Minibinder variants against a CASTOR ACT domain-containing protein

The target was a CASTOR ACT domain-containing protein from an unclassified Erythrobacter.

Target sequence: MLTGLDPEMSSRAWCFHVLDEDGLIPQTAFAVIREAEGTCAILPAEVAPSSAPRFAKITLRVQSDLGGVGLTSAVSNTLAMSGIACNVIAALNHDHLLVPWDHRERAFKLLEKLSLDARR

Starting binder sequence: GLRIDIELLSVKLTRKDNVTTFNLTLRARYRRDDEEEEKEAILEFYARKEYDEDVSEEEIEEEDEKVAKRVIKTAKRYARDKAENVAAKEAQ

Here is the predicted structure of the unmutated complex.
Amino acid sequence: MLTGLDPEMSSRAWCFHVLDEDGLIPQTAFAVIREAEGTCAILPAEVAPSSAPRFAKITLRVQSDLGGVGLTSAVSNTLAMSGIACNVIAALNHDHLLVPWDHRERAFKLLEKLSLDARR
Amino acid sequence: GLRIDIELLSVKLTRKDNVTTFNLTLRARYRRDDEEEEKEAILEFYARKEYDEDVSEEEIEEEDEKVAKRVIKTAKRYARDKAENVAAKEAQ
């Protein structure tokens, strides 16, 4: 059962990026994930070519529950039902959603509606 | 035309236990040939190198020097790429 999400959208666009082999990380990185293909980082979009896919970052300001089973599913399903991709970074305190930049306003409104319905 | 100047402002190494952390600060200045305004950005980076417990301090120091040289080069390339990408987007 959702009890409210309190979504907040970052004003900047973000990109997924593969870092160089030497492990250098820009301080502006939101997240760094080591994969078999290399180290992925979520960086502000200004460092990427204009052809790179851009994402909006929406933080769910409710406290994250790493042991819970409902929040991520409900959020992802809600966005999927409207044709919006959802990339979830589940962190210790909050879940962060990366959605396509062009869909960010629709995604945010859907999350606000979901948040309001849960508070009722 | 785009003029780009990348300056290394600092490289600081911090060692704790078997980990060296490298903190780099660079200044990027750029200006398109058809503009008078020069733009400036400060870019900050970090890197970590973790060593096995049986690596001596002398070996760590030697390897840290090599790592520092590599990460400085990479940071300068990143800063140049960033300046180029920002300038290209502003021209659109």
């Amino acid at each position: 059962m959702l009890t409210g999400l309190d979504p907040e959208m970052s004003s900047r666009a973000w990109c997924f990026h593969v870092l160089d082999e030497d492990g250098l990380i820009p301080q502006t990185a939101f997240a760094v994930i080591r994969e078999a293909e290399g180290t992925c980082a979520i960086l502000p979009a200004e460092v990427a070519p204009s052809s790179a896919p851009r994402f909006a970052k929406i933080t769910l300001r409710v406290q994250s529950d790493l042991g819970g089973v409902g929040l991520t599913s409900a959020v992802s399903n809600t966005l999927a039902m409207s044709g919006i991709a959802c990339n979830v970074i589940a962190a210790l305190n909050h879940d962060h959603l990366l959605v396509p930049w062009d869909h960010r306003e629709r995604a945010f409104k859907l999350l606000e509606k979901l948040s309001l319905d849960a508070r009722r | 035309g785009l003029r780009i100047d990348i300056e290394l402002l600092s490289v600081k190494l911090t060692r704790k236990d078997n980990v060296t952390t490298f903190n780099l600060t660079l200044r990027a200045r750029y200006r398109r040939d058809d503009e008078e305004e020069e733009k400036e950005a400060i870019l900050e980076f970090y890197a970590r190198k973790e060593y096995d417990e049986d690596v001596s301090e002398e070996e760590i120091e030697e390897e840290d020097e090599k790592v520092a040289k590599r990460v400085i080069k990479t940071a300068k390339r990143y800063a140049r790429d960033k300046a180029e990408n920002v300038a290209a987007k502003e021209a659109q």

All structures and outcomes below were computed, and nothing was measured in a laboratory.

Mutant 1. With p.Thr74Leu/p.Arg77Tyr, predicted affinity decreased sharply relative to the parent sequence (the best design so far, here the starting one). On the binder's helix, Thr74 had hydrogen-bonded to target Asp22 and lain against Asp20, Asp22 and Leu24, while Arg77 had formed a salt bridge with Asp20. The mutant could not be placed reliably. Removing a hydroxyl and a positive charge beside an acidic loop was a plausible cause, though the two replacements were not separated.

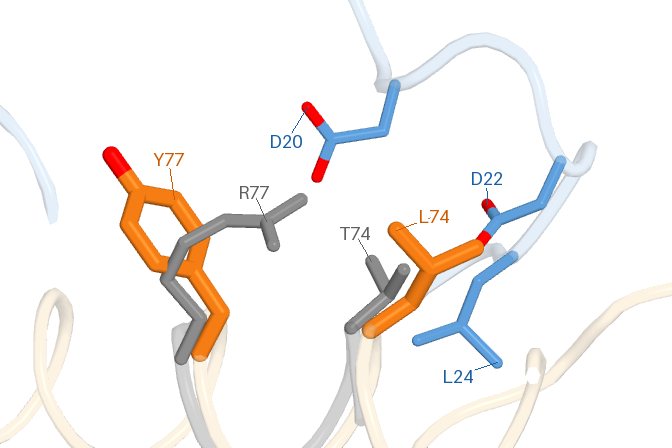
The p.Thr74Leu/p.Arg77Tyr mutant laid onto the parent's pose near target Asp20, Asp22 and Leu24, with old side chains in gray, new ones in orange and target residues in blue. Each close-up shows one of several predicted models, with close polar atoms joined by dashes; the discussion ignores those that don't recur across predictions.

Mutant 2. The replacement p.Tyr78Lys was predicted to be very harmful. The helix residue Tyr78 had rested against target Pro26 and Val47, and no dependable binding arrangement emerged with lysine. A flexible, charged side chain was probably a poor substitute for a broad aromatic ring on this nonpolar patch.

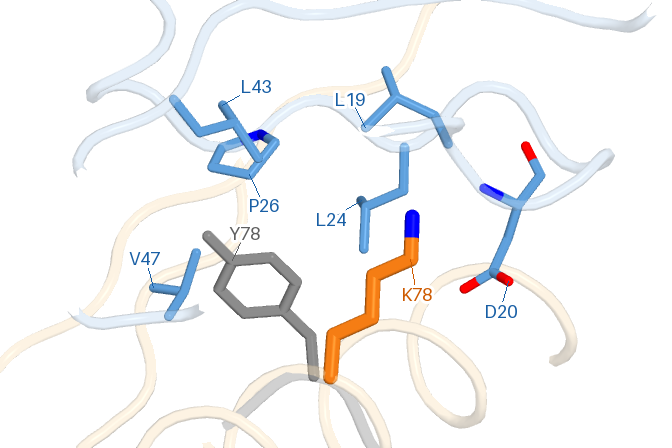
The p.Tyr78Lys mutant laid onto the parent's pose, with target Leu24, Pro26 and Val47 among the residues drawn.

Mutant 3. Predicted affinity decreased with p.Arg77Gln. Glutamine is polar but neutral, so it could not reproduce the salt bridge from binder Arg77 to target Asp20. The mutant's position on the target was uncertain, but the result suggested that the charge mattered in this parent sequence.

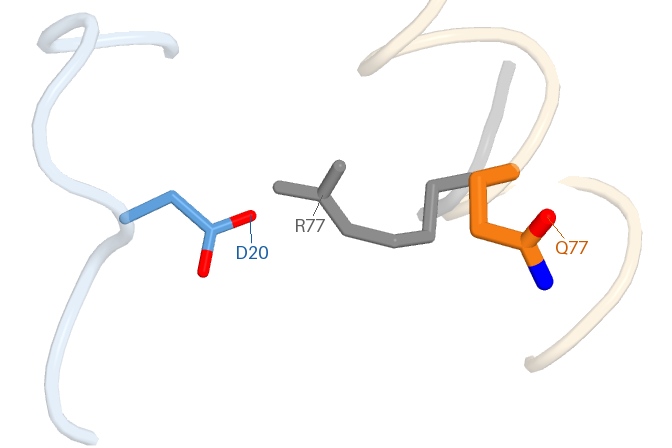
The p.Arg77Gln replacement and target Asp20.

Mutant 4. For p.Tyr46Arg/p.Arg77Leu, the prediction was a large decrease in affinity. Tyr46, on the binder's third strand, had made a backbone-to-backbone hydrogen bond with target Ile25 and leaned on Ile25 and Gln27. The model settled on no trustworthy complex. Leu77 could not pair with target Asp20, and Arg46 may have covered Ile25 less well than a ring, but the share of each was unknown.

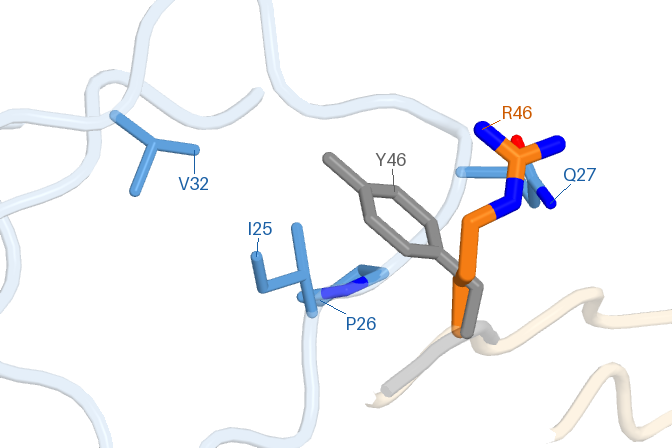
The p.Tyr46Arg replacement laid onto the parent's pose near target Ile25, Pro26, Gln27 and Val32.

Mutant 5. The pair p.Phe45Ile/p.Asn85Leu was predicted to be strongly harmful. Phe45 on the third strand had covered target Leu24, Ile25 and Pro26. Asn85 on the helix had touched target Val47 and Ala48 and hydrogen-bonded to the Val47 backbone, which a leucine side chain cannot do. With no reliable placement to inspect, either loss could have been responsible, and the parent sequence was still the starting design.

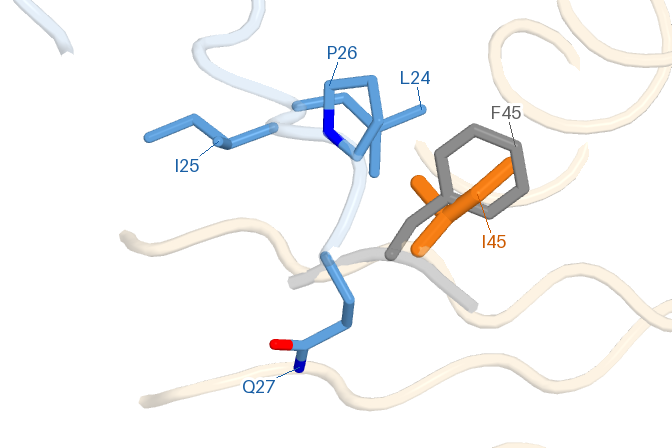
The p.Phe45Ile replacement laid onto the parent's pose beside target Leu24, Ile25, Pro26 and Gln27.

Mutant 6. Predicted affinity increased with p.Val67Arg. Val67 on the binder's helix had made no consistent contact, whereas the longer, positive arginine reached target Asp22, forming a salt bridge and a hydrogen bond to its backbone. Binder Arg70 also paired with Asp22, Thr74 moved its hydrogen bond from Asp22 to Asp20 while losing its packing on both, and Tyr78 gained a hydrogen bond to target His17. Better charge matching with the acidic loop probably explained the gain. This mutant became the parent sequence.

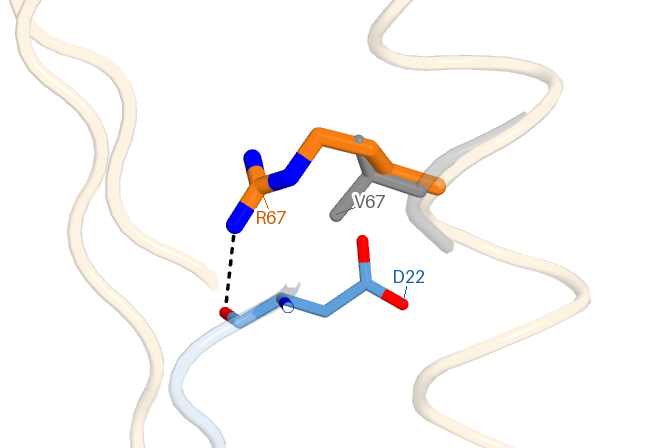
The p.Val67Arg replacement and target Asp22, with the old binder laid onto the new pose.

Mutant 7. Together, p.Ser56Thr/p.Val86Thr were predicted to be helpful. Binder position 56, in a loop, had no lasting contact with the target as either serine or threonine. Position 86, on the helix, only grazed target Glu46 before and after. The contacts did not explain the improvement, and neither replacement could be credited alone. Both were carried forward.

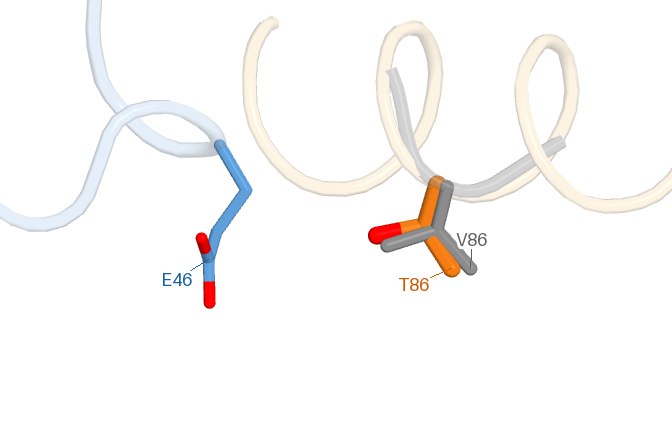
The p.Val86Thr replacement and target Glu46.

Mutant 8. A steep decrease in predicted affinity followed p.Ala47Asn. Ala47, on the third strand, had sat against target Leu24; asparagine gave that up and hydrogen-bonded to the backbone of target Asp22. Binder Arg67 lost its own bond to that backbone, Tyr78 came away from target Val47, and Lys82 lost a backbone hydrogen bond with target Glu46, although Thr74 regained contact with Asp20. The larger, polar side chain seemed to unsettle more than its new bond repaid.

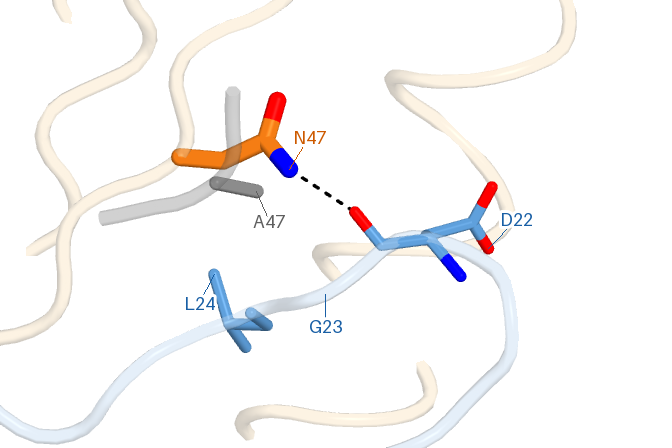
The p.Ala47Asn replacement with target Asp22, Gly23 and Leu24.

Mutant 9. The combination p.Asn23Tyr/p.Glu44Gly was predicted to be harmless, with affinity about unchanged. Position 23, on the binder's second strand, merely brushed target Gln27 with either side chain. On the third strand, Gly44 lost the packing of Glu44 against Gln27 but kept the backbone hydrogen bond, suggesting that the main chain mattered most there. Binder Arg67 also lost its bonds to target Asp22, at no evident net cost. The parent sequence was retained.

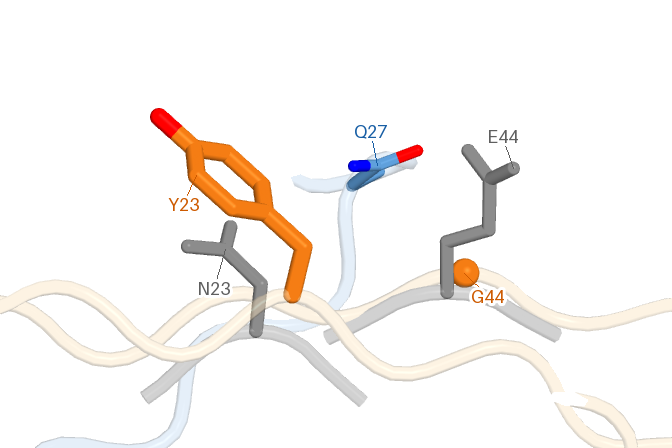
The p.Asn23Tyr/p.Glu44Gly replacements and target Gln27.

Mutant 10. With p.Lys82Gly, predicted affinity decreased greatly. In the parent sequence, Lys82 on the helix lay against target Glu46 and Val47 and formed a salt bridge with Glu46. Glycine preserved only the backbone hydrogen bond to Glu46. The loss of side-chain contact was a likely cause, and glycine may also have loosened the helix.

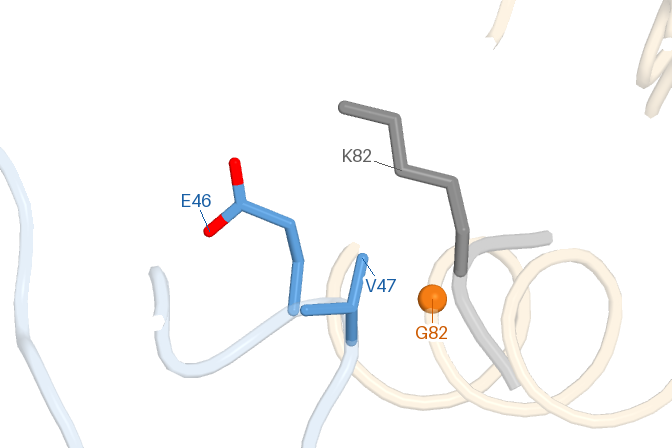
The p.Lys82Gly replacement with target Glu46 and Val47.

Mutant 11. The reversion p.Arg67Val was predicted to be harmful. Valine lost arginine's salt bridge and backbone hydrogen bond with target Asp22, and binder Arg70 let go of Asp22 too. Thr74 switched its hydrogen bond back from Asp20 to Asp22, and Lys82 lost its backbone bond to target Glu46. This largely mirrored mutant 6 and supported the value of arginine at position 67.

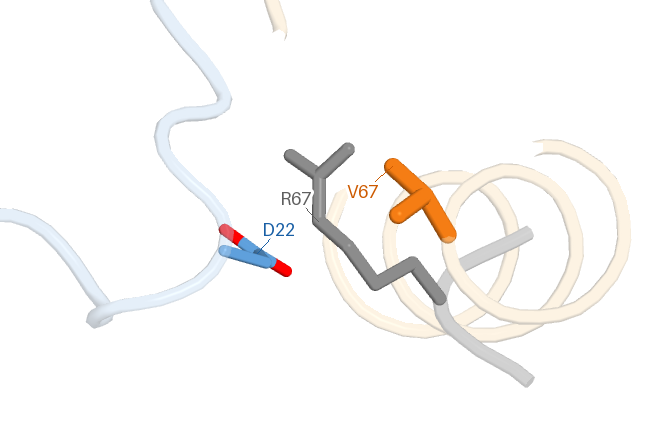
The p.Arg67Val replacement and target Asp22.

Mutant 12. Predicted affinity decreased markedly for p.Glu44Asp/p.Phe45Tyr, and the binder had no convincing position on the target. Glu44 had contacted target Gln27, and Phe45 had covered Leu24, Ile25 and Pro26. Since glycine had been tolerated at position 44 in mutant 9, a tyrosine hydroxyl in a nonpolar site was a reasonable suspect. Aspartate is also poorly suited to strands, however, and neither replacement was tested alone.

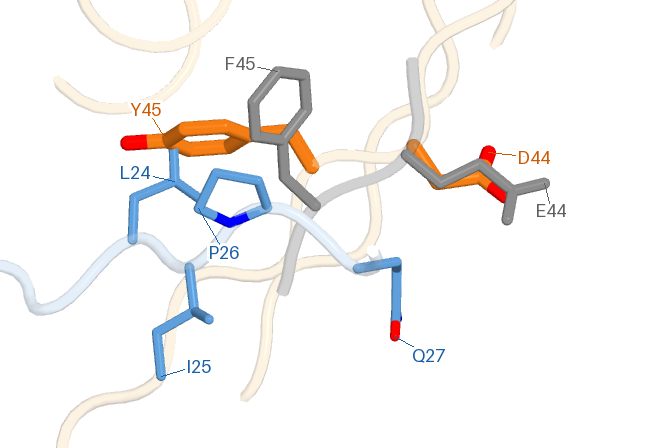
The p.Glu44Asp/p.Phe45Tyr mutant laid onto the parent's pose near target Leu24, Ile25, Pro26 and Gln27.

Mutant 13. The double replacement p.Leu43Ile/p.Arg67Ala was predicted to be very harmful and left the complex poorly defined. Leu43, on the third strand, had made only glancing contact with target Val47. Alanine at 67 could not maintain the bonds to target Asp22, which probably contributed. The drop exceeded that with valine in mutant 11, so the branched Ile43 may have added a cost.

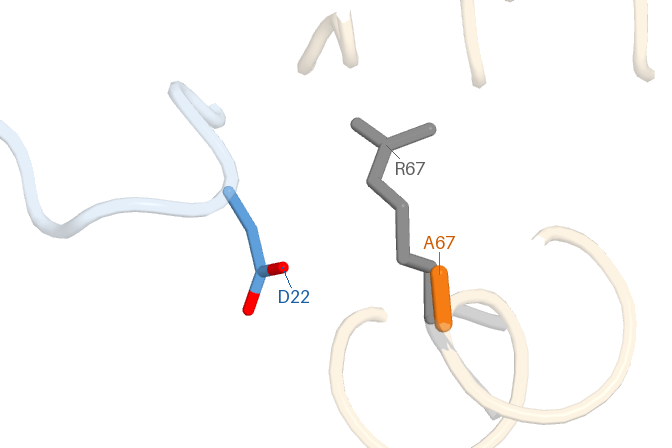
The p.Arg67Ala replacement laid onto the parent's pose near target Asp22.

Mutant 14. Under p.Leu43Phe/p.Ala47Leu, predicted affinity decreased substantially. Binder Phe43 lost the faint contact with target Val47, and Leu47 met target Gly23 instead of Leu24. Binder Arg67 and Arg70 both lost their salt bridges to Asp22, while Thr74 moved against Asp20 and Asp22 and hydrogen-bonded to the latter. Taken with mutant 8, this suggested little room at position 47 for larger residues, polar or not, though Phe43 could have contributed.

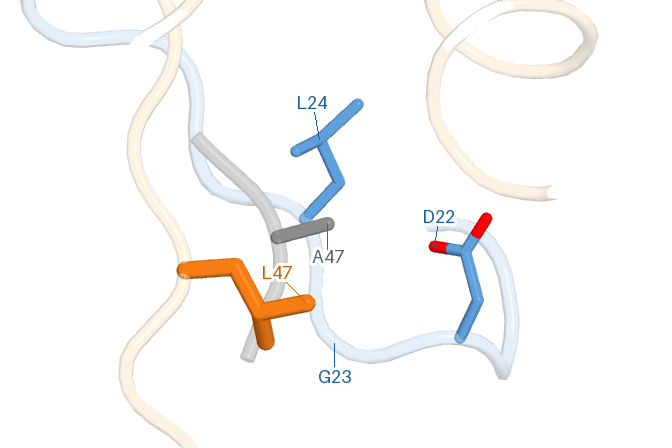
The p.Ala47Leu replacement with target Asp22, Gly23 and Leu24.

Mutant 15. On its own, p.Phe45Ile was predicted to be severely harmful. Isoleucine still touched target Leu24, Ile25 and Pro26, as phenylalanine had, but binder Thr74 lost its hydrogen bond to target Asp20 and Tyr78 lost its packing against His17. The flat ring probably filled this site in a way that also positioned the helix. This replacement might therefore have sufficed to explain mutant 5.

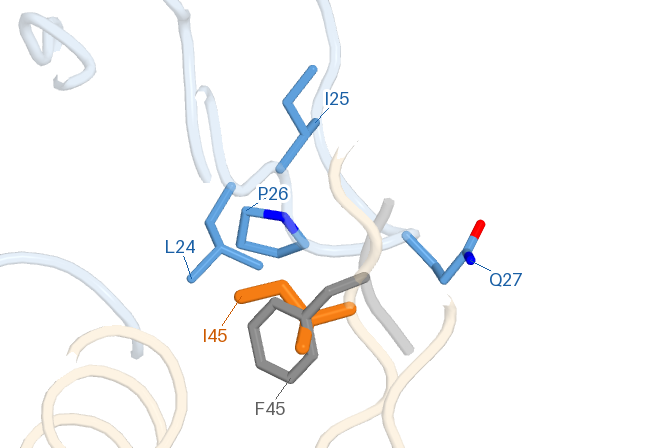
The p.Phe45Ile replacement with target Leu24, Ile25, Pro26 and Gln27.

Mutant 16. For p.Val71Leu/p.Lys82Phe, both on the helix, predicted affinity increased. Leu71 kept valine's contacts with target Asp22 and Leu24 using a larger side chain. Phe82 gave up the salt bridge with target Glu46 but preserved the backbone hydrogen bond and the packing on Glu46 and Val47. Binder Lys89 now paired with Glu46, while Arg67 lost its hydrogen bond to the Asp22 backbone. Fuller nonpolar packing may have helped, though neither replacement was isolated. Both were kept.

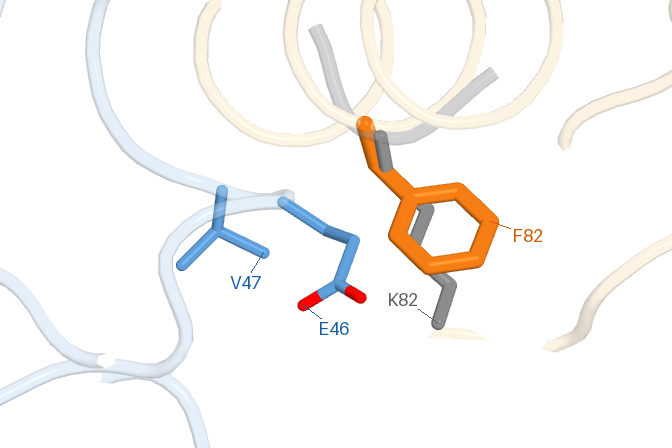
The p.Lys82Phe replacement with target Glu46 and Val47.

The best design was mutant 16, which carried p.Ser56Thr/p.Val67Arg/p.Val71Leu/p.Lys82Phe/p.Val86Thr. Its predicted affinity was far higher than that of the starting design, and its interface was modelled with confidence.

Final binder sequence: GLRIDIELLSVKLTRKDNVTTFNLTLRARYRRDDEEEEKEAILEFYARKEYDEDVTEEEIEEEDEKRAKRLIKTAKRYARDFAENTAAKEAQ

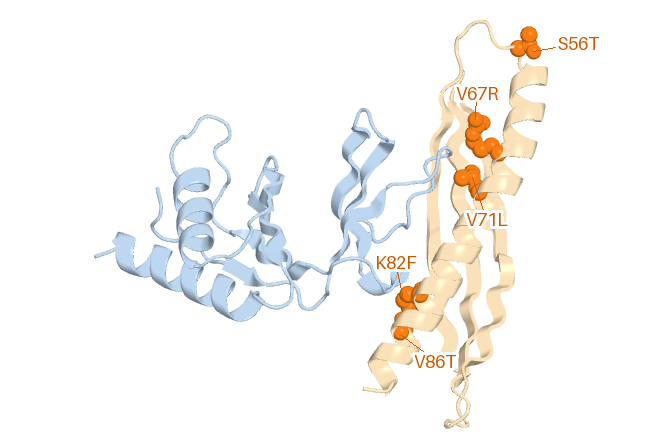
The whole final complex, with the target in pale blue, the binder in pale orange and side chains that differ from the start as orange spheres.

Overall, the predictions favored a binder strand that hydrogen-bonded through its backbone at positions 44 and 46 to target Gln27 and Ile25. Position 44 appeared able to do without a side chain. The nonpolar patch around target Leu24, Pro26 and Val47 favored phenylalanine at binder position 45, a small alanine at 47 and tyrosine at 78, with Leu71 alongside.

At the target's acidic loop, the predictions favored positive and hydrogen-bonding side chains: Arg67 and Arg70 paired with Asp22, and Thr74 bonded to Asp20. Arg77 mattered in the starting design, though it was not among the final contacts. Near target Glu46 and Val47, position 82 appeared to need a substantial side chain, not necessarily a charged one, with binder Asn85 bonding to the target backbone and Lys89 supplying the salt bridge.

The changes to avoid, according to these predictions, were isoleucine at 45, larger residues at 47, lysine at 78, glycine at 82 and removal of positive charge facing the acidic loop.